The target is coenzyme PQQ synthesis protein D (PqqD) from Desulfitobacteriaceae.

Target sequence: MSSKSERIGLDSCVGRPKELPTAEVGGEVVMMSLDKGKYFALDSVGSRIWELMEKPQTVKEIIQCLLEEYEVDEQTCRNNVLEFLNKLDEEGLMELIEDR

Starting minibinder sequence: QLVYDEGKSKIKSAEAEFVLKGNILVFRVYISRINKKGKEEFLVSDPVKVKLTEEQRKLYLKNIEKIEESKDEKGRVPVVILDPKYQDLFKKKQ

Every structure and binding outcome here is computed rather than measured.

## Variant 1: F18Y, Y60F, V80D

Problem: I only have budget for variants that improve binding. Does F18Y with Y60F and V80D qualify?

Solution: It doesn't; predicted binding is flat. Binder position 80 hydrogen-bonds to target Y39 and A41 through its backbone, which may be why aspartate can replace valine. Binder F60 still rests against target M32 and L34, while position 18 loosens its contact with target Y39.

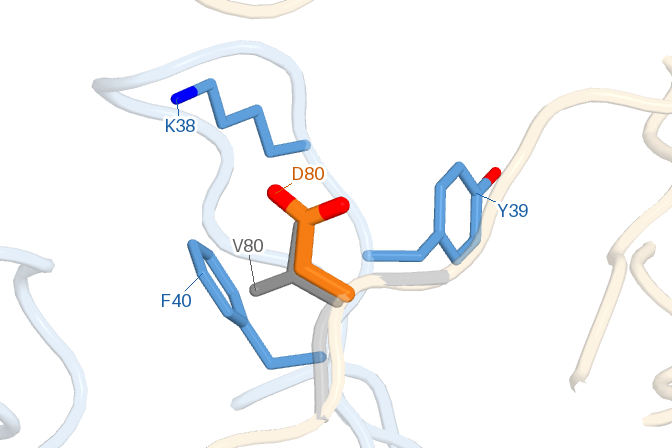
V80D beside target K38, Y39 and F40, with the old side chain gray, the new one orange and target residues blue. Throughout, dashed lines are the polar contacts of just the one model drawn; the description keeps to bonds found in a majority of the models.

## Variant 2: Y60I, K85D, K91V

Problem: Should Y60I, K85D and K91V together bind worse than the starting design?

Solution: No, they are predicted to bind about the same. Binder D85 gains a salt bridge to target K87 but sits near the negative E83, so the effects may cancel. Binder I60 keeps its contacts with target M32 and L34, and position 91 keeps its backbone bond to target E71.

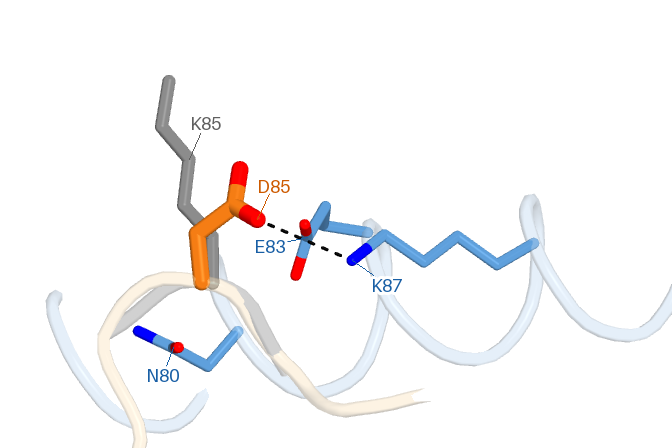
K85D with target N80, E83 and K87.

## Variant 3: K91R

Problem: How does K91R change binding?

Solution: It leaves modelled binding as is. Lysine and arginine make the same backbone hydrogen bond to target E71, as valine does, suggesting that the side chain matters little here.

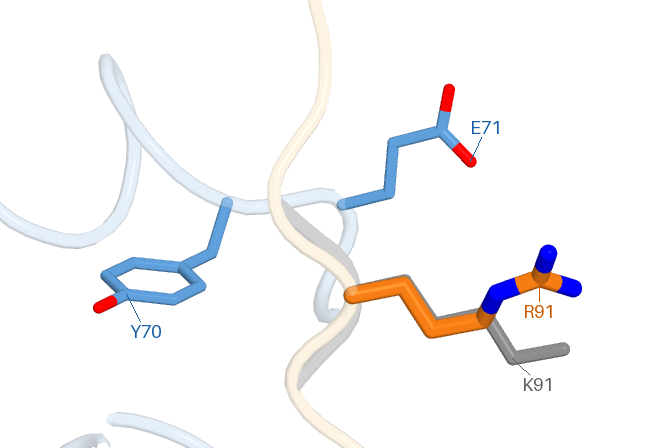
K91R next to target Y70 and E71.

## Variant 4: V79A

Problem: Would V79A bind better or worse than the starting design?

Solution: Worse, by prediction. In a binder loop, V79 nestles against target V30, Y39, F40 and A41. Alanine reaches only Y39 and F40, probably leaving this hydrophobic patch underfilled.

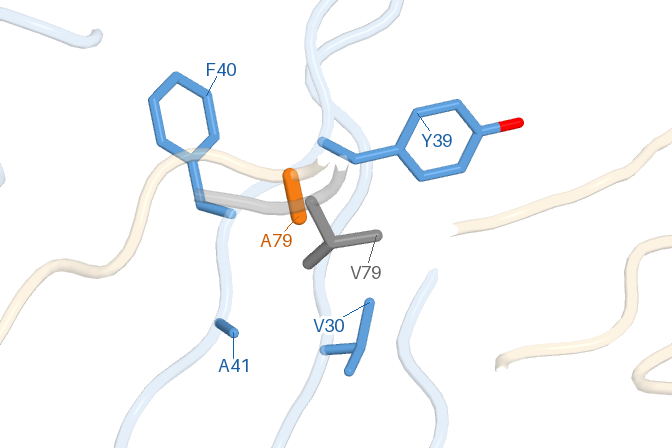
V79A among target V30, Y39, F40 and A41.

## Variant 5: I81V

Problem: What does I81V do to affinity?

Solution: Nothing meaningful; computed affinity holds steady. This binder strand residue only grazes target A41 and D43 before and after, so trimming one carbon likely costs little.

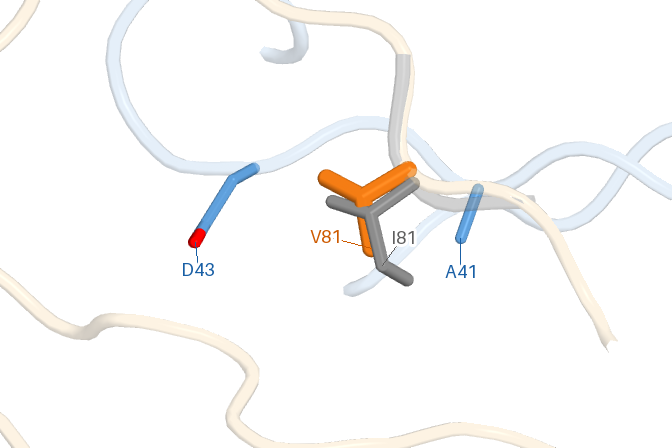
I81V near target A41 and D43.

## Variant 6: K10Y, L82I, L89Y

Problem: If only improvements make the cut, does K10Y with L82I and L89Y qualify?

Solution: It doesn't; expected binding is unchanged. Binder I82 keeps its contact with target F40 and adds F84, K87 and L88, though a few contacts vanish elsewhere. Binder position 10 still just brushes target D43, and position 89 stays against target T76. The starting design remains the best design so far.

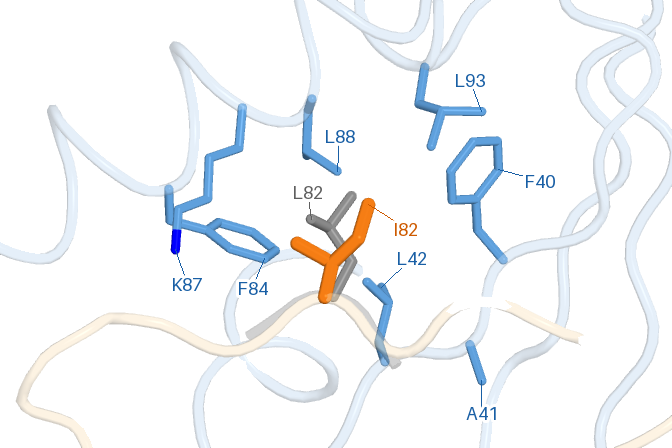
L82I with target residues including F40, F84, K87 and L88.

## Variant 7: N63H

Problem: Should N63H bind worse than the best design so far?

Solution: No, it is predicted to bind better. From the binder's helix, N63 hydrogen-bonds to the backbone of target L34 and D35. Histidine keeps the D35 bond and lies against target D35 and K36, so its ring may cover this loop more fully. Binder L25 and F27 also gain contact with target M32. N63H is carried forward.

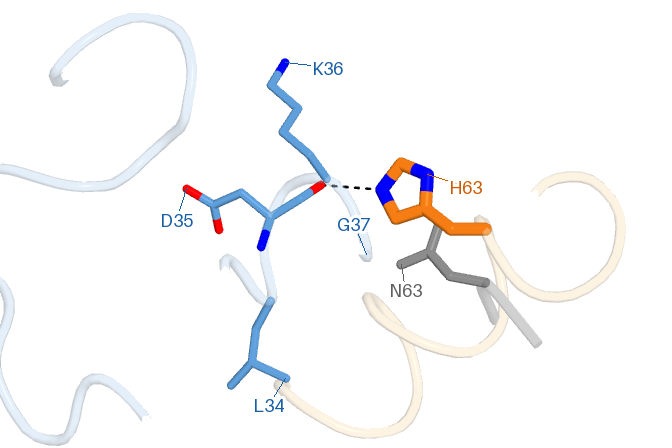
N63H beside target L34, D35, K36 and G37.

## Variant 8: F27W

Problem: Briefly, how does F27W change binding?

Solution: It boosts predicted binding. On the binder's second strand, F27 touches target P21, T22, A23, M32 and Y39. Tryptophan gives up A23 but adds target V30 and M31, and its larger ring plausibly fills this mostly nonpolar surface better. Binder Y60 also gains a hydrogen bond to target Y39. F27W is kept alongside N63H.

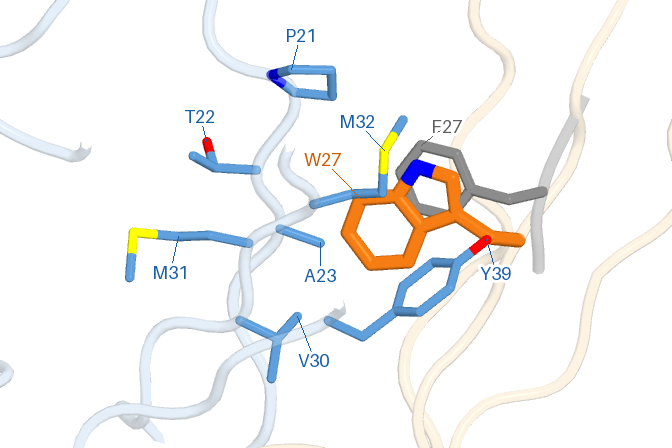
F27W with target P21, T22, A23, V30, M31, M32 and Y39.

## Variant 9: K85F, Q87E, L89Y

Problem: Would K85F, Q87E and L89Y bind better or worse than the best design so far?

Solution: Far worse, in the prediction. Binder F85 trades backbone bonds to target N80 and E83 for packing around target V45, I49 and F84. Binder Q87 hydrogen-bonds to target D43 and V45, whereas glutamate finds no lasting contact, perhaps repelled by D43. Binder Y89 stays on target T76. The lost bonds are plausible culprits, but no edit is isolated.

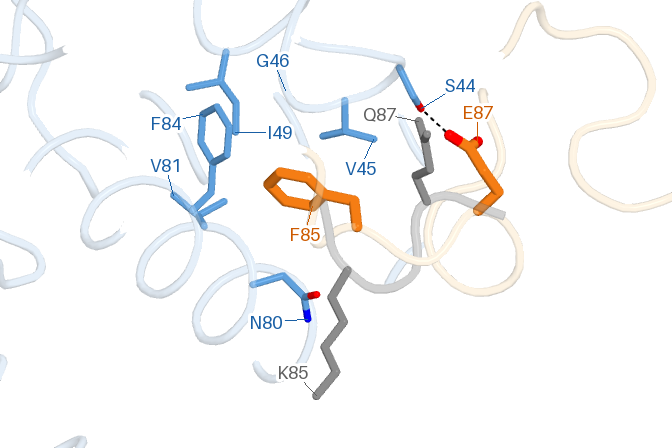
K85F and Q87E near target V45, I49, N80 and F84, with the old binder laid onto the new pose.

## Variant 10: W27N

Problem: What does W27N do to affinity?

Solution: It lowers predicted affinity sharply. Tryptophan spans the target surface from P21 to M32 and Y39, while small, polar asparagine scarcely reaches Y39. Together with F27W, this suggests that binder position 27 needs a broad hydrophobic ring.

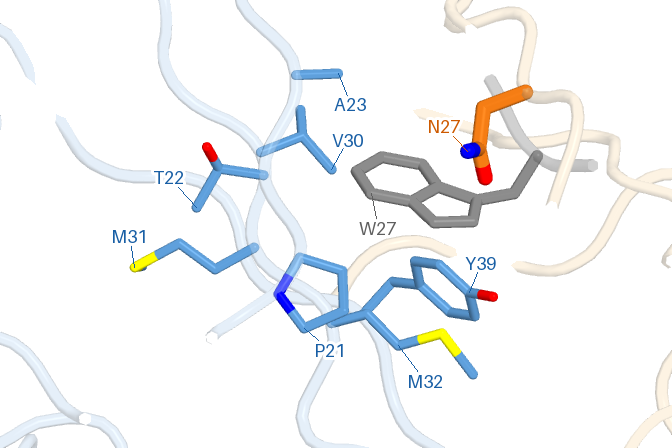
W27N with target residues including P21, V30, M32 and Y39.

## Variant 11: V79I

Problem: My budget covers only better binders. Does V79I qualify?

Solution: It doesn't; modelled binding drops steeply. Isoleucine keeps target Y39, F40 and A41 and adds V30, but binder W27 loses target M31, and binder L59 and Y60 lose target L34. The extra bulk may displace other parts of the interface. With alanine also unfavorable, valine appears to be the size that fits.

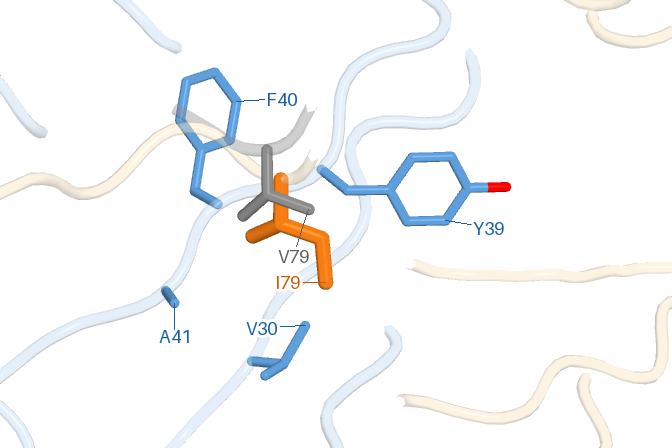
V79I among target V30, Y39, F40 and A41.

## Variant 12: K92L

Problem: Should we expect K92L to bind worse than the best design so far?

Solution: Yes, it is predicted to be worse. Both side chains, in the binder's tail, lean on target Y70, so the local contacts don't explain it. Losing a positive charge near the acidic target E68, E69 and E71 is one possibility.

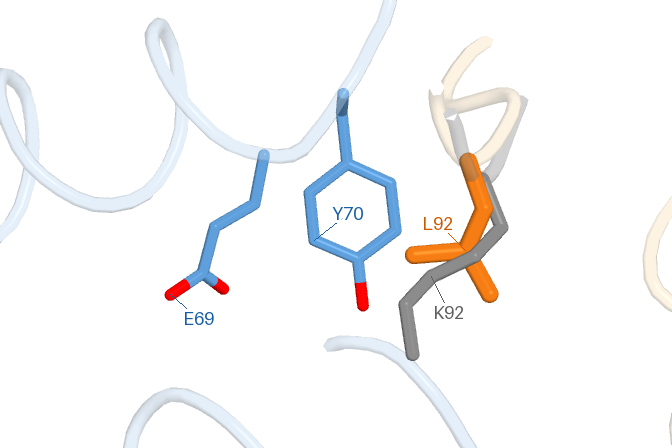
K92L beside target E69 and Y70.

## Variant 13: I31L, D83Q, Y86Q

Problem: In short, how do I31L, D83Q and Y86Q change binding?

Solution: They strengthen computed binding. In the binder's long final loop, Q83 rests against target D43 without aspartate's like charge, and Q86 adds a hydrogen bond to target N80. On the second strand, binder L31 eases away from target V25. Less repulsion and the added bond may both help, though the credit can't be divided. All three edits are carried forward.

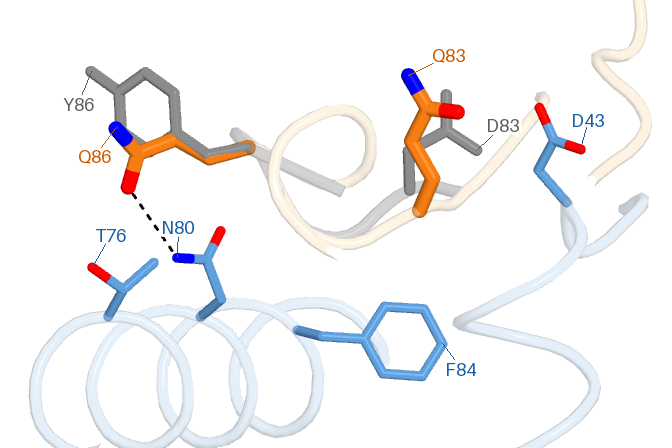
D83Q and Y86Q with target D43, T76, N80 and F84.

## Variant 14: V50M, L82D, Q87F

Problem: Would V50M, L82D and Q87F bind better or worse than the best design so far?

Solution: Much worse, by prediction, and the binder shifts on the target. Binder D82 loses leucine's contact with target L42 and its backbone bond to D43, and brings a negative charge near target E91. Binder F87 reaches target I49 and F84 but forfeits glutamine's side-chain hydrogen bonds. Binder M50 stays on target P21. Any of the edits could contribute.

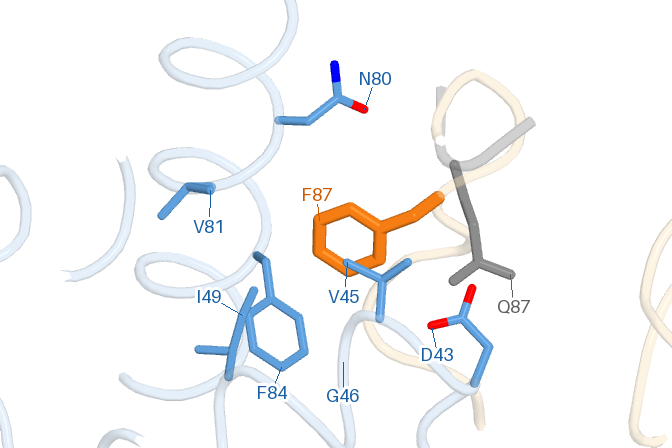
Q87F with target residues including D43, V45, I49 and F84.

## Variant 15: A14L, Q83N, L89Q

Problem: What do A14L, Q83N and L89Q do to affinity?

Solution: They greatly lower predicted affinity. Binder L14, on the first strand, gains contact with target V30, and binder N83 now hydrogen-bonds to target D43. However, binder Q89 nearly lets go of target T76, and binder I11 loses its hold on target D43. The losses may outweigh the gains, but the contacts don't single out a cause.

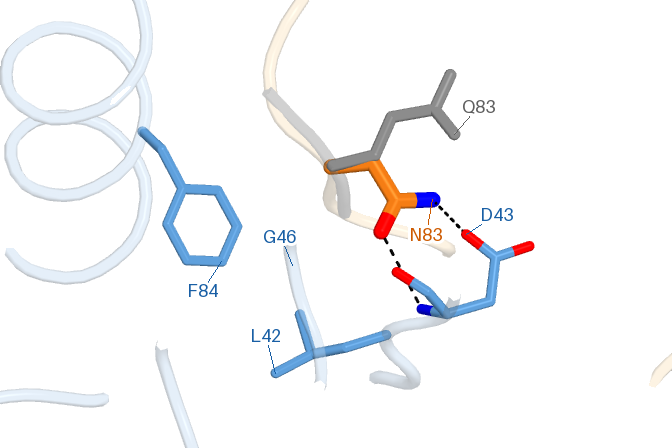
Q83N near target L42, D43, G46 and F84.

## Variant 16: W27F, Q83T, Q87W

Problem: With room only for improvements, does W27F with Q83T and Q87W qualify?

Solution: It doesn't; expected binding goes down. Binder F27 touches only target A23 and Y39. Binder T83 bonds to target D43 but loses the backbone bond to target K87, while binder W87 trades bonds to target S44 and V45 for packing on I49, N80 and F84. The smaller ring at position 27 is a likely contributor, given the earlier single edits there.

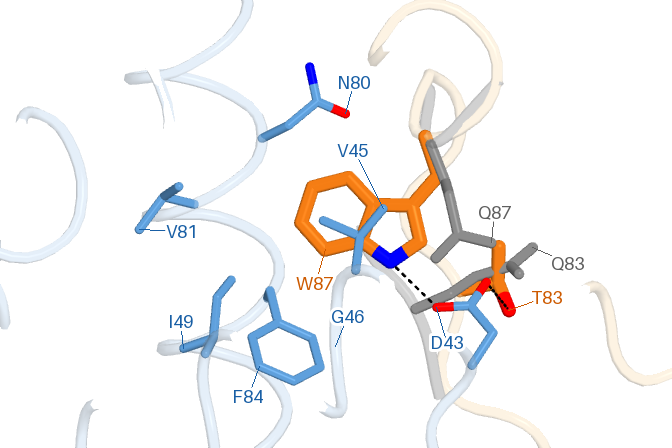
Q87W and Q83T with target residues including D43, V45, I49 and F84.

## Variant 17: V48M

Problem: Should V48M bind worse than the best design so far?

Solution: Yes, it is predicted to be far worse. On the binder's fourth strand, V48 only skims target P21, T22 and A23. Methionine presses onto A23, while binder W27 loses target P21 and M31, and binder Y60 loses its bond to target Y39. The longer side chain may crowd the tryptophan out of place.

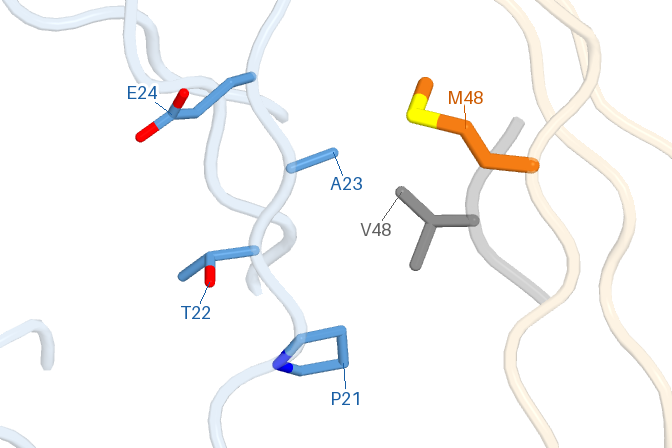
V48M beside target P21, T22, A23 and E24.

## What this target wants

The best design overall carries F27W, I31L, N63H, D83Q and Y86Q, and is predicted to bind far better than the start, with a confidently modelled interface.

Final sequence: QLVYDEGKSKIKSAEAEFVLKGNILVWRVYLSRINKKGKEEFLVSDPVKVKLTEEQRKLYLKHIEKIEESKDEKGRVPVVILQPKQQDLFKKKQ

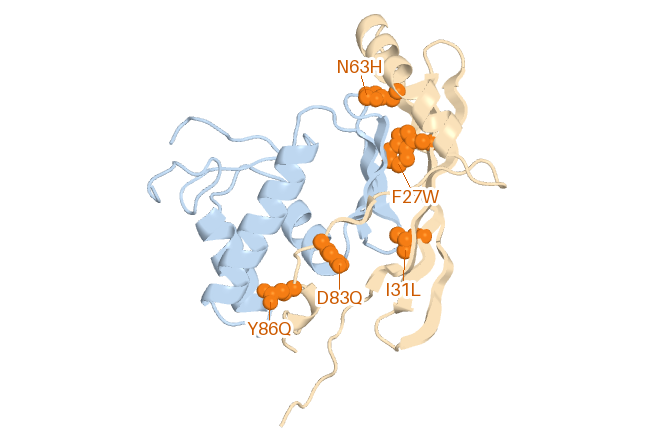
The whole final complex, with the target pale blue, the binder pale orange and side chains that differ from the start as orange spheres.

The predictions most clearly favor tryptophan at binder position 27, covering the target surface around V30, M32 and Y39, and histidine at binder position 63, against the target's D35 to G37 loop. They also favor valine at binder positions 48 and 79.

Binder positions 80 and 82 pair through their backbones with the target's Y39 to D43 stretch, and binder position 91 does so with target E71. Positions 80 and 91 tolerate the side chains tried. Binder F90 and K93 contact the target extensively but remain untested.

In the binder's final loop, the predictions favor lysine over leucine at 92, and glutamines at 83, 86 and 87, facing target D43, S44 and N80, although the glutamine evidence comes only from combined edits. They disfavor shrinking binder position 27, resizing 79 or lengthening 48 and, less certainly, placing acids at 82 or 87 or aromatics at 85 or 87.